An antibody Fv against a Dreissena polymorpha Sushi domain

A loop threonine marks this site on the Sushi domain-containing protein of Dreissena polymorpha: both chains of the starting antibody Fv close around it. The structures and outcomes described here are predictions from a structural model, plausible but never measured.

Target sequence: MFLDCGSPVPTAKSTVTYGETKVGSKALVDCTIGYEINSTTDTMTCRQNGTWGPEITCFKTGLLQCV

Starting design: VH: QVQLPESGPRLVKPSETLSLTCSVSGESINNWRSIWTWIRQHPGKGLEWIGNIYSSGLTRYSPSLKTRLTISIDTSKNQFYLRLNSATAADTAVYYCARLRLLDETEENDYYGIDVWGQGTTVTVSS VL: DIVMTQSPLSLPVTPGEPASISCRSSQSHPNPIRSKLVDWYLQKPGQSPQLLIYLASNRASGVPDRFSGSGSGTYFTLKISRVEAEDVGVYYCMQNLKNPLTFGQGTKVEIK

Computed backbone of the complex, before any changes:
């Protein structure tokens, strides 16, 4: 059973703001100027499996591709 | 049933601080699936998002209000708060607190939407 | 800021007939996941707004199936297949793509 996700690791061109790292905690993602989030939310949650999710990455504005 | 009554003074003088309280009932404010929100409705201009707060105290603010805006939370009282400094007539509105709820959750995506609104409280900024 | 433009702003309707409201976003996103981040709300007279549709097309809990949403990118539509008297009020679209979250101007639906 995972009780702690640890400090979230920012992806390229991102910064992450957080407080606690236990299950249910939130982390907020911001992209560097010129980059945009490629997900439905800017917010990660420490999930019950001990990982931050959903994965949120930053893509250069106008260069995002369909997945 | 989750309810989000707003409270605070209805009349605020120009240059003073607008302060409101949202008292959350029917749910712990510390629920990880919920994000707490202030929204206002201007006469004739419609709805405007003010900002969000998480149970941890993390915030997201509307850029147009950010320099005057503080949203805070007290999990022990199950309340969150709006403080808007240097009020002007443009701040006259109905103020709602609301819940941003996790509505769609997959391994790859989460989506939050506003699913519960308070009754609203009218604040008038006038001499 | 993303501007959401609704049409029409006023929509008189006859009960039993269909109704359609459109919402155009000033920005779009090529990622299909992010191209549908629009929600719809109804504010009935004297009430707070209530969620009708999220992610362009999903009905919120308790919303009748006569309401449907569609669209992606810059153009979104809310349809009521057969309008009922209880459906009067102001309908708002909202984009959830970028902060600040922004709403359309509202469409007032009323019985003619």

Numbering is sequential along each chain, which makes that threonine target Thr40. The light chain lies mainly along target Glu36 to Thr40, while the heavy chain extends over target Lys26 and Leu28.

The first step puts serine in place of heavy-chain Arg60 and tyrosine in place of heavy-chain Thr106. The arginine, in CDR-H2, rests on target Leu28, hydrogen-bonds to the Val29 backbone and forms salt bridges with Asp30 and Asp42. The threonine, in CDR-H3, makes a backbone hydrogen bond to target Arg47. In silico, the pair should sharply lower affinity, and it is dropped. No reliable complex emerges. Lost charge pairing is a plausible cause, although neither mutation is isolated.

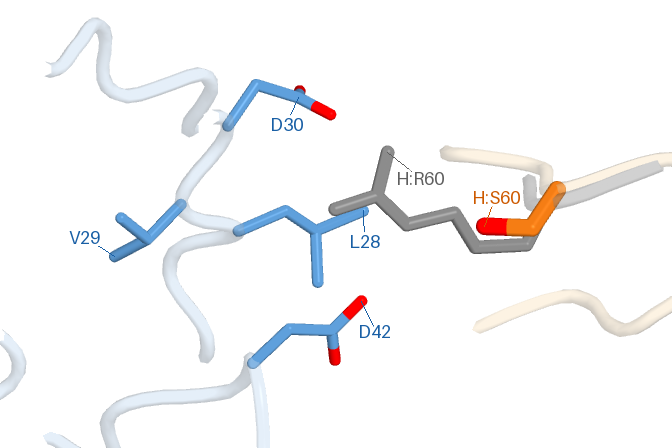
Serine (orange) in place of heavy-chain Arg60 (gray), overlaid on the earlier pose, with target Leu28, Val29, Asp30 and Asp42 (blue). In every panel, a dashed line is a polar contact in that particular model; a bond that most other predictions lack is treated as absent in the text.

Next come leucine in place of heavy-chain Glu108, which grazes target Pro54, and glutamine in place of light-chain Arg34. This CDR-L1 arginine lies along target Ile37 to Ser39, hydrogen-bonding to the backbone at both ends. Judged against the starting design, the variant's predicted hold is far looser, and its placement is uncertain. Shorter, neutral glutamine may serve those backbone groups poorly, but the leucine could also contribute.

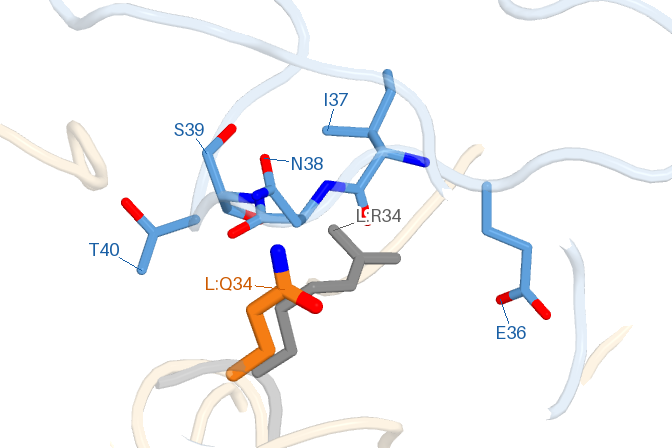
Glutamine in place of light-chain Arg34, overlaid beside target Glu36 to Thr40.

Lysine in place of heavy-chain Arg60 and aspartate in place of heavy-chain Glu108 retain the charges facing the target's aspartates and Pro54, respectively. The computed consequence is greatly weakened binding, with no dependable pose. Preserving charge seems insufficient, perhaps because lysine lacks arginine's broad array of hydrogen-bond donors, though the two mutations cannot be separated.

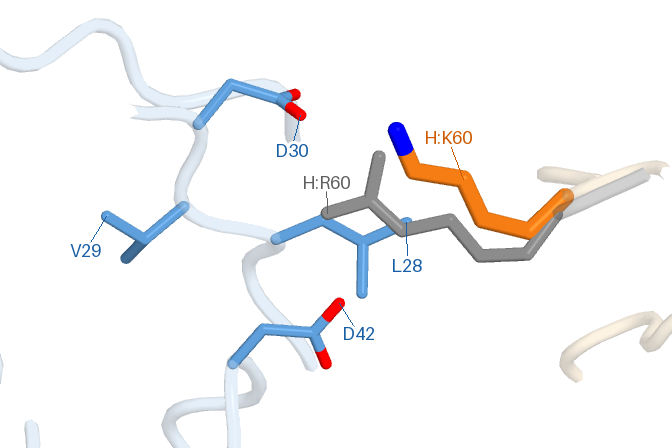
Lysine in place of heavy-chain Arg60, overlaid beside target Leu28, Val29, Asp30 and Asp42.

Leucine in place of heavy-chain Thr106 changes the residue whose backbone meets target Arg47. Relative to the best design so far, still the original, it seems to disfavor complex formation in the model. No clear arrangement is available to explain why; threonine's polar, beta-branched side chain may help shape the loop.

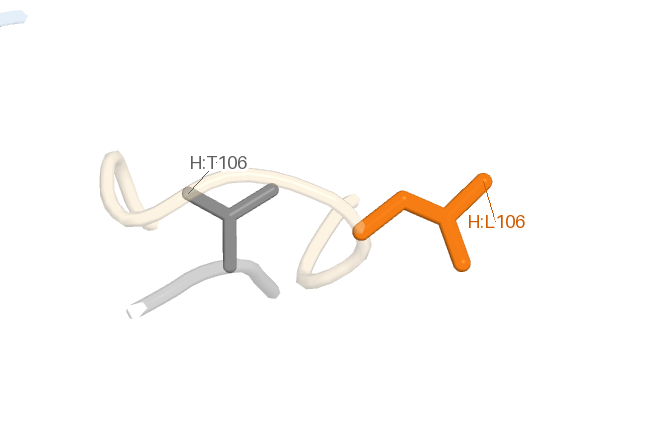
Leucine in place of heavy-chain Thr106.

Methionine in place of light-chain Leu37 alters a CDR-L1 side chain resting against target Thr40. In silico, this should lower affinity substantially. The Fv finds no convincing position, suggesting that a longer, flexible chain cannot reproduce leucine's fit, even though both are hydrophobic.

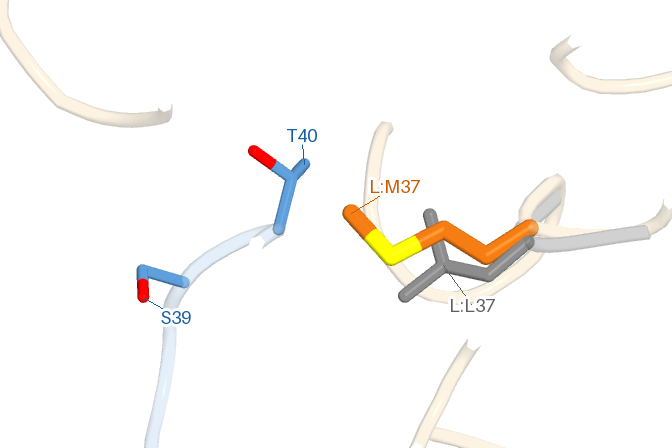
Methionine in place of light-chain Leu37, overlaid beside target Ser39 and Thr40.

Tyrosine in place of heavy-chain Leu58 enlarges a CDR-H2 residue touching target Thr17, Tyr18 and Leu28. The modelled hold is about as firm as before, and leucine stays. The Fv now sits differently, however, with the tyrosine against target Glu36 and Ile37, so the tie does not show that a ring fits the original patch.

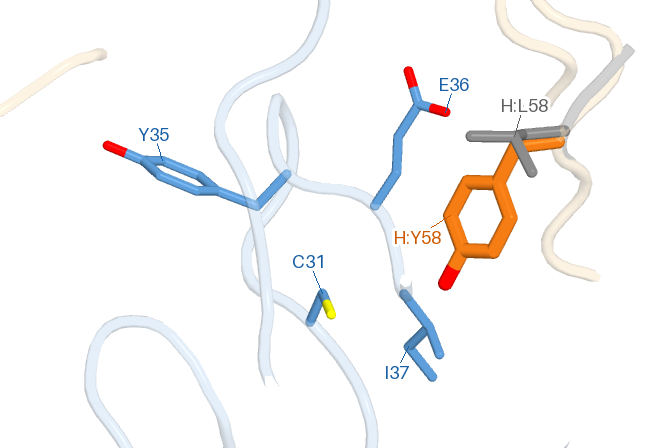
Tyrosine in place of heavy-chain Leu58, with the old binder overlaid on the new pose, near target Cys31, Tyr35, Glu36 and Ile37.

Tryptophan in place of heavy-chain Arg60 offers a large ring where the arginine meets target Leu28 and the aspartates. The predicted consequence is much weaker binding. No trustworthy pose results. A ring could cover the leucine, but it brings no positive charge for the carboxylates, which probably matters more.

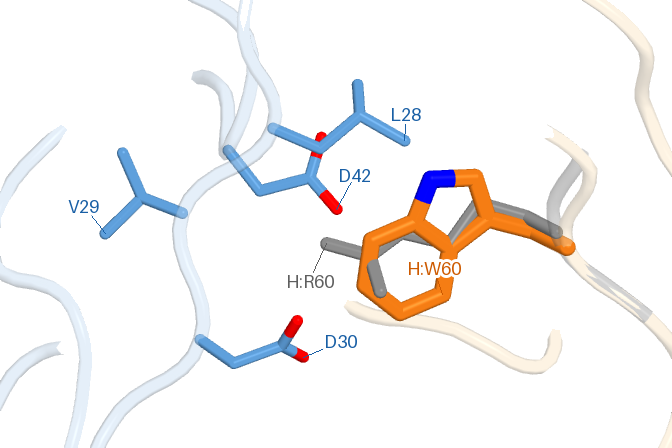
Tryptophan in place of heavy-chain Arg60, overlaid beside target Leu28, Val29, Asp30 and Asp42.

Threonine in place of heavy-chain Arg60 presents a small polar group to the same acidic patch. Relative to the starting design, it is predicted to strongly disfavor complex formation. The geometry is unresolved, but threonine presumably lacks both the reach and the charge to span target Asp30 and Asp42.

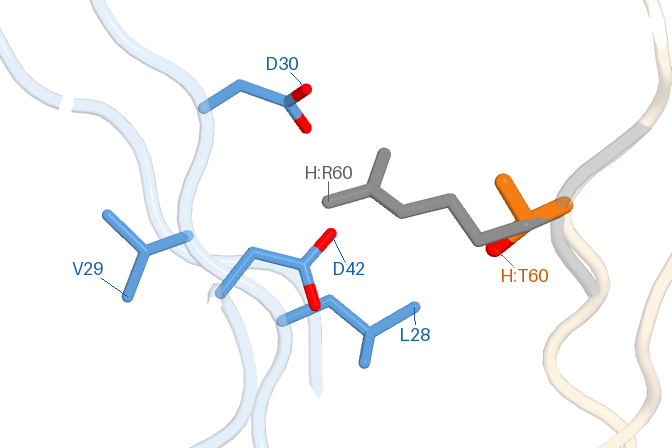
Threonine in place of heavy-chain Arg60, overlaid beside target Leu28, Val29, Asp30 and Asp42.

Threonine in place of heavy-chain Asn109 changes a CDR-H3 contact with target Thr40. In silico, it should raise affinity, and it is carried forward. The new residue still touches Thr40, while light-chain His29 gains contact with target Phe59. Beta-branching may steady the loop, or the methyl group may suit the target's own threonine.

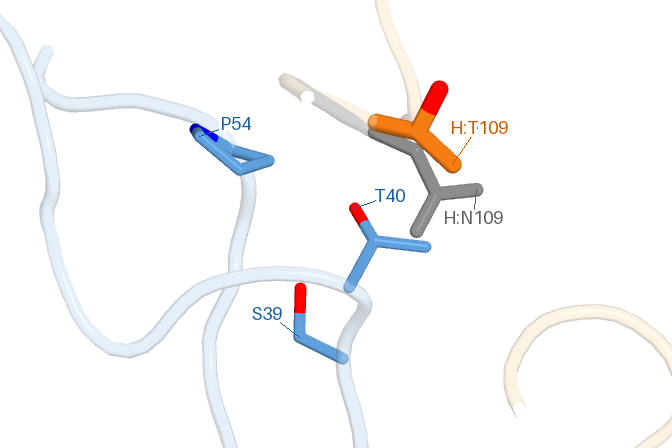
Threonine in place of heavy-chain Asn109, with target Ser39, Thr40 and Pro54.

Asparagine in place of heavy-chain Glu108 removes a charge that skims target Pro54. Judged against the best design so far, the predicted hold is firmer, and the mutation is kept. Contact with Pro54 stays marginal; light-chain Pro30 now meets target Leu64, and light-chain His29 leaves target Phe59. The local contacts do not explain the gain, though less repulsion within this acidic CDR-H3 might.

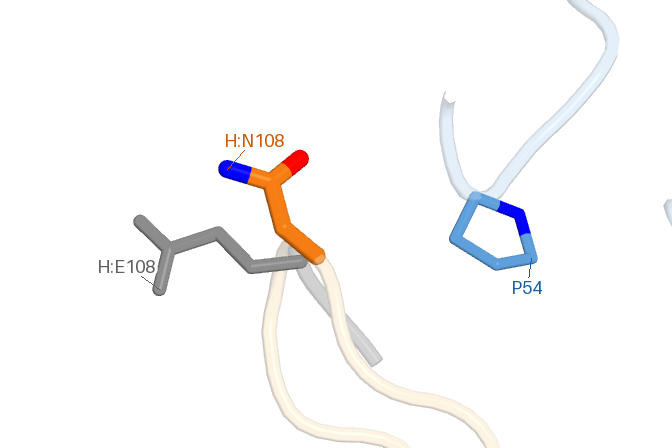
Asparagine in place of heavy-chain Glu108, with target Pro54.

The next step combines phenylalanine in place of heavy-chain Tyr112 with isoleucine in place of light-chain Leu37. The CDR-H3 tyrosine hydrogen-bonds to target Lys26 and leans on Thr41, while the leucine touches target Thr40. The expected consequence is severely weakened binding, and the pair is discarded. With no credible complex to inspect, the missing hydroxyl, the shifted branch or both could be responsible.

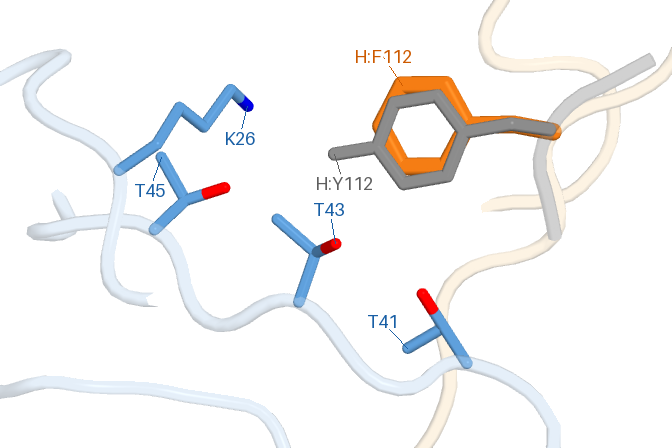
Phenylalanine in place of heavy-chain Tyr112, with target Lys26, Thr41, Thr43 and Thr45.

Methionine in place of heavy-chain Arg60, the partner of the target's aspartates, comes with glutamine in place of light-chain Pro30, which touches target Leu64. In the model, the pair seems to heavily disfavor complex formation and yields no settled pose. Lost salt bridges would fit the earlier uncharged replacements, although removing proline may also loosen CDR-L1.

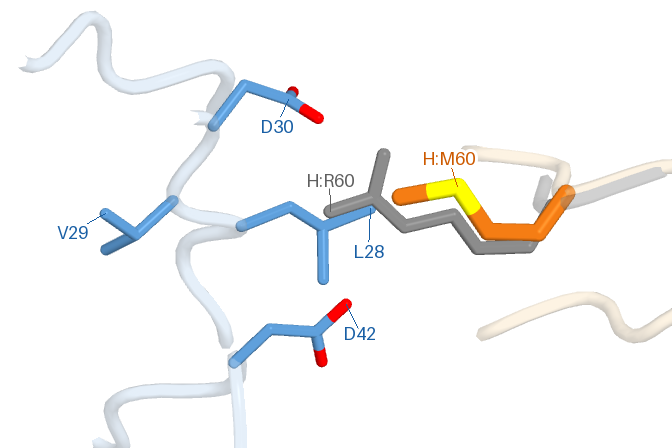
Methionine in place of heavy-chain Arg60, overlaid beside target Leu28, Val29, Asp30 and Asp42.

Isoleucine in place of light-chain Leu37, beside target Thr40, is now tried alone. In silico, it should lower affinity markedly, so leucine remains. The Thr40 contact survives, but light-chain Ile33 shifts from target Ser39 to Thr40, and light-chain Arg34 loses its packing against target Ile37. Moving the branch point appears to disturb neighboring CDR-L1 residues in this background. It could also account for the loss when paired with phenylalanine.

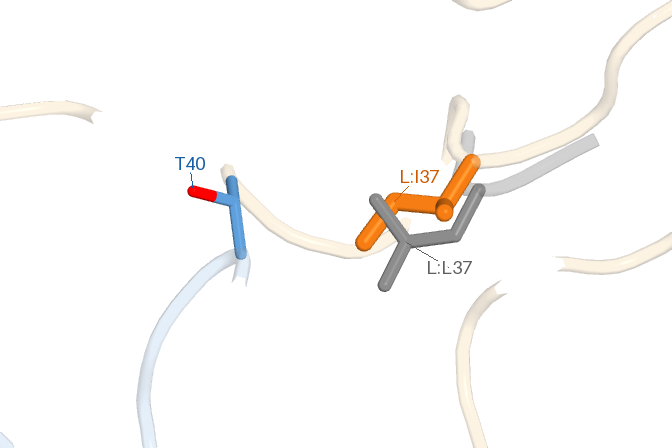
Isoleucine in place of light-chain Leu37, with target Thr40.

Serine in place of heavy-chain Asn31 (CDR-H1) and alanine in place of heavy-chain Ser56 (CDR-H2) change residues with no persistent target contact. Against the best design so far, the computed hold is firmer, and both are adopted. The alanine settles against target Gly19 and Glu20. Meanwhile heavy-chain Trp32 leaves target Thr45, heavy-chain Tyr54 loses its hydrogen bond to target Thr43, and light-chain Pro30 leaves target Leu64. The new methyl contact may outweigh these losses, but neither mutation can be credited alone.

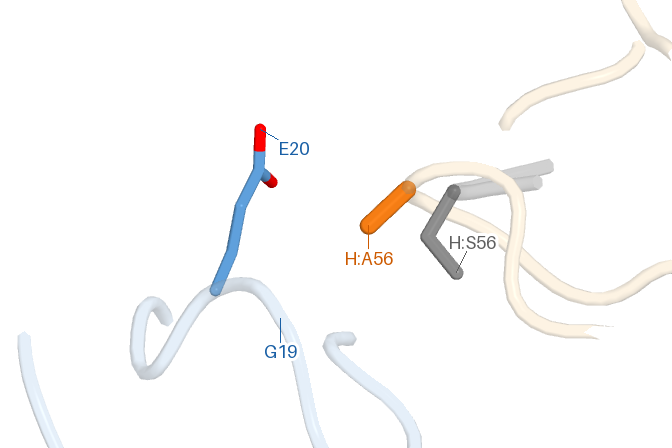
Alanine in place of heavy-chain Ser56, with target Gly19 and Glu20.

Serine in place of light-chain Asn31, which brushes target Asn38, accompanies isoleucine in place of light-chain Leu37, on target Thr40. The predicted consequence is roughly preserved binding, and neither is kept. The serine hydrogen-bonds to target Asn38, and light-chain Ile33 joins the new isoleucine against Thr40. That bond may offset isoleucine's cost, although the heavy chain has also changed since isoleucine was tried alone.

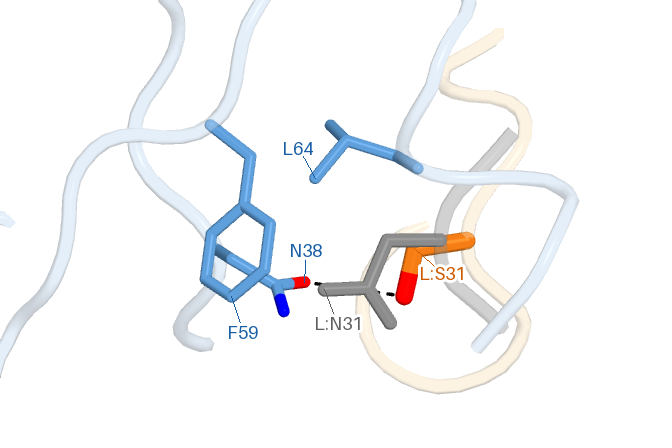
Serine in place of light-chain Asn31, with target Asn38, Phe59 and Leu64.

Serine in place of heavy-chain Trp32 shrinks a CDR-H1 residue that touches target Gly24 and makes a backbone hydrogen bond to Lys26. This seems to leave modelled complex formation essentially unaffected, and tryptophan stays. Serine makes the same contacts, suggesting that they owe little to the ring.

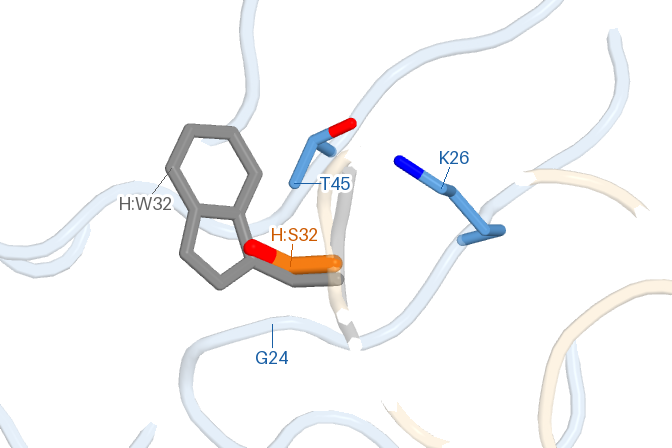
Serine in place of heavy-chain Trp32, with target Gly24, Lys26 and Thr45.

Valine in place of heavy-chain Tyr112 replaces a side chain now hydrogen-bonded to target Lys26 and Thr45. In silico, it should lower affinity greatly, and it is set aside. Valine makes no lasting target contact. Target Lys26 trades its bond with heavy-chain Trp32 for backbone bonds with heavy-chain Ser31 and Ser34, heavy-chain Asp110 loses its bond to target Thr40, and heavy-chain Ala56 leaves target Glu20. Tyrosine's reach probably helps keep the surrounding interface aligned.

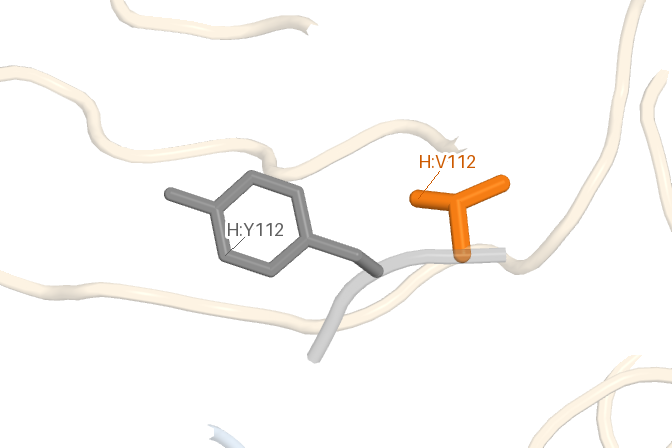
Valine in place of heavy-chain Tyr112, with the old binder overlaid on the new pose.

The best design overall carries heavy-chain Ser31, Ala56, Asn108 and Thr109, with the light chain unchanged. It is predicted to bind far better than the starting design, and its interface is modelled with confidence.

Final design: VH: QVQLPESGPRLVKPSETLSLTCSVSGESINSWRSIWTWIRQHPGKGLEWIGNIYSAGLTRYSPSLKTRLTISIDTSKNQFYLRLNSATAADTAVYYCARLRLLDETENTDYYGIDVWGQGTTVTVSS VL: DIVMTQSPLSLPVTPGEPASISCRSSQSHPNPIRSKLVDWYLQKPGQSPQLLIYLASNRASGVPDRFSGSGSGTYFTLKISRVEAEDVGVYYCMQNLKNPLTFGQGTKVEIK

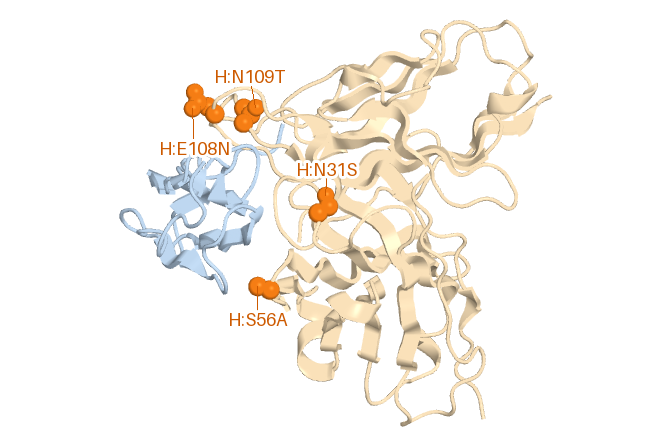
The whole final complex, with the target pale blue, the binder pale orange and the mutated side chains as orange spheres.

The predictions favor arginine at heavy-chain position 60, spanning target Asp30 and Asp42, and tyrosine at heavy-chain 112, reaching target Lys26 and Thr45. Around target Thr40 they favor threonine at heavy-chain 109 and leucine at light-chain 37, and near target Pro54, asparagine over glutamate at heavy-chain 108. Support for light-chain Arg34 along the target backbone, and for small residues at heavy-chain 31 and 56, comes only from paired mutations. Bulk at heavy-chain 32 appears optional. The changes to avoid are replacing heavy-chain Arg60, probably even with lysine, shortening heavy-chain Tyr112 to valine, and putting methionine or isoleucine alone at light-chain 37, where shape seems to matter beyond hydrophobic character.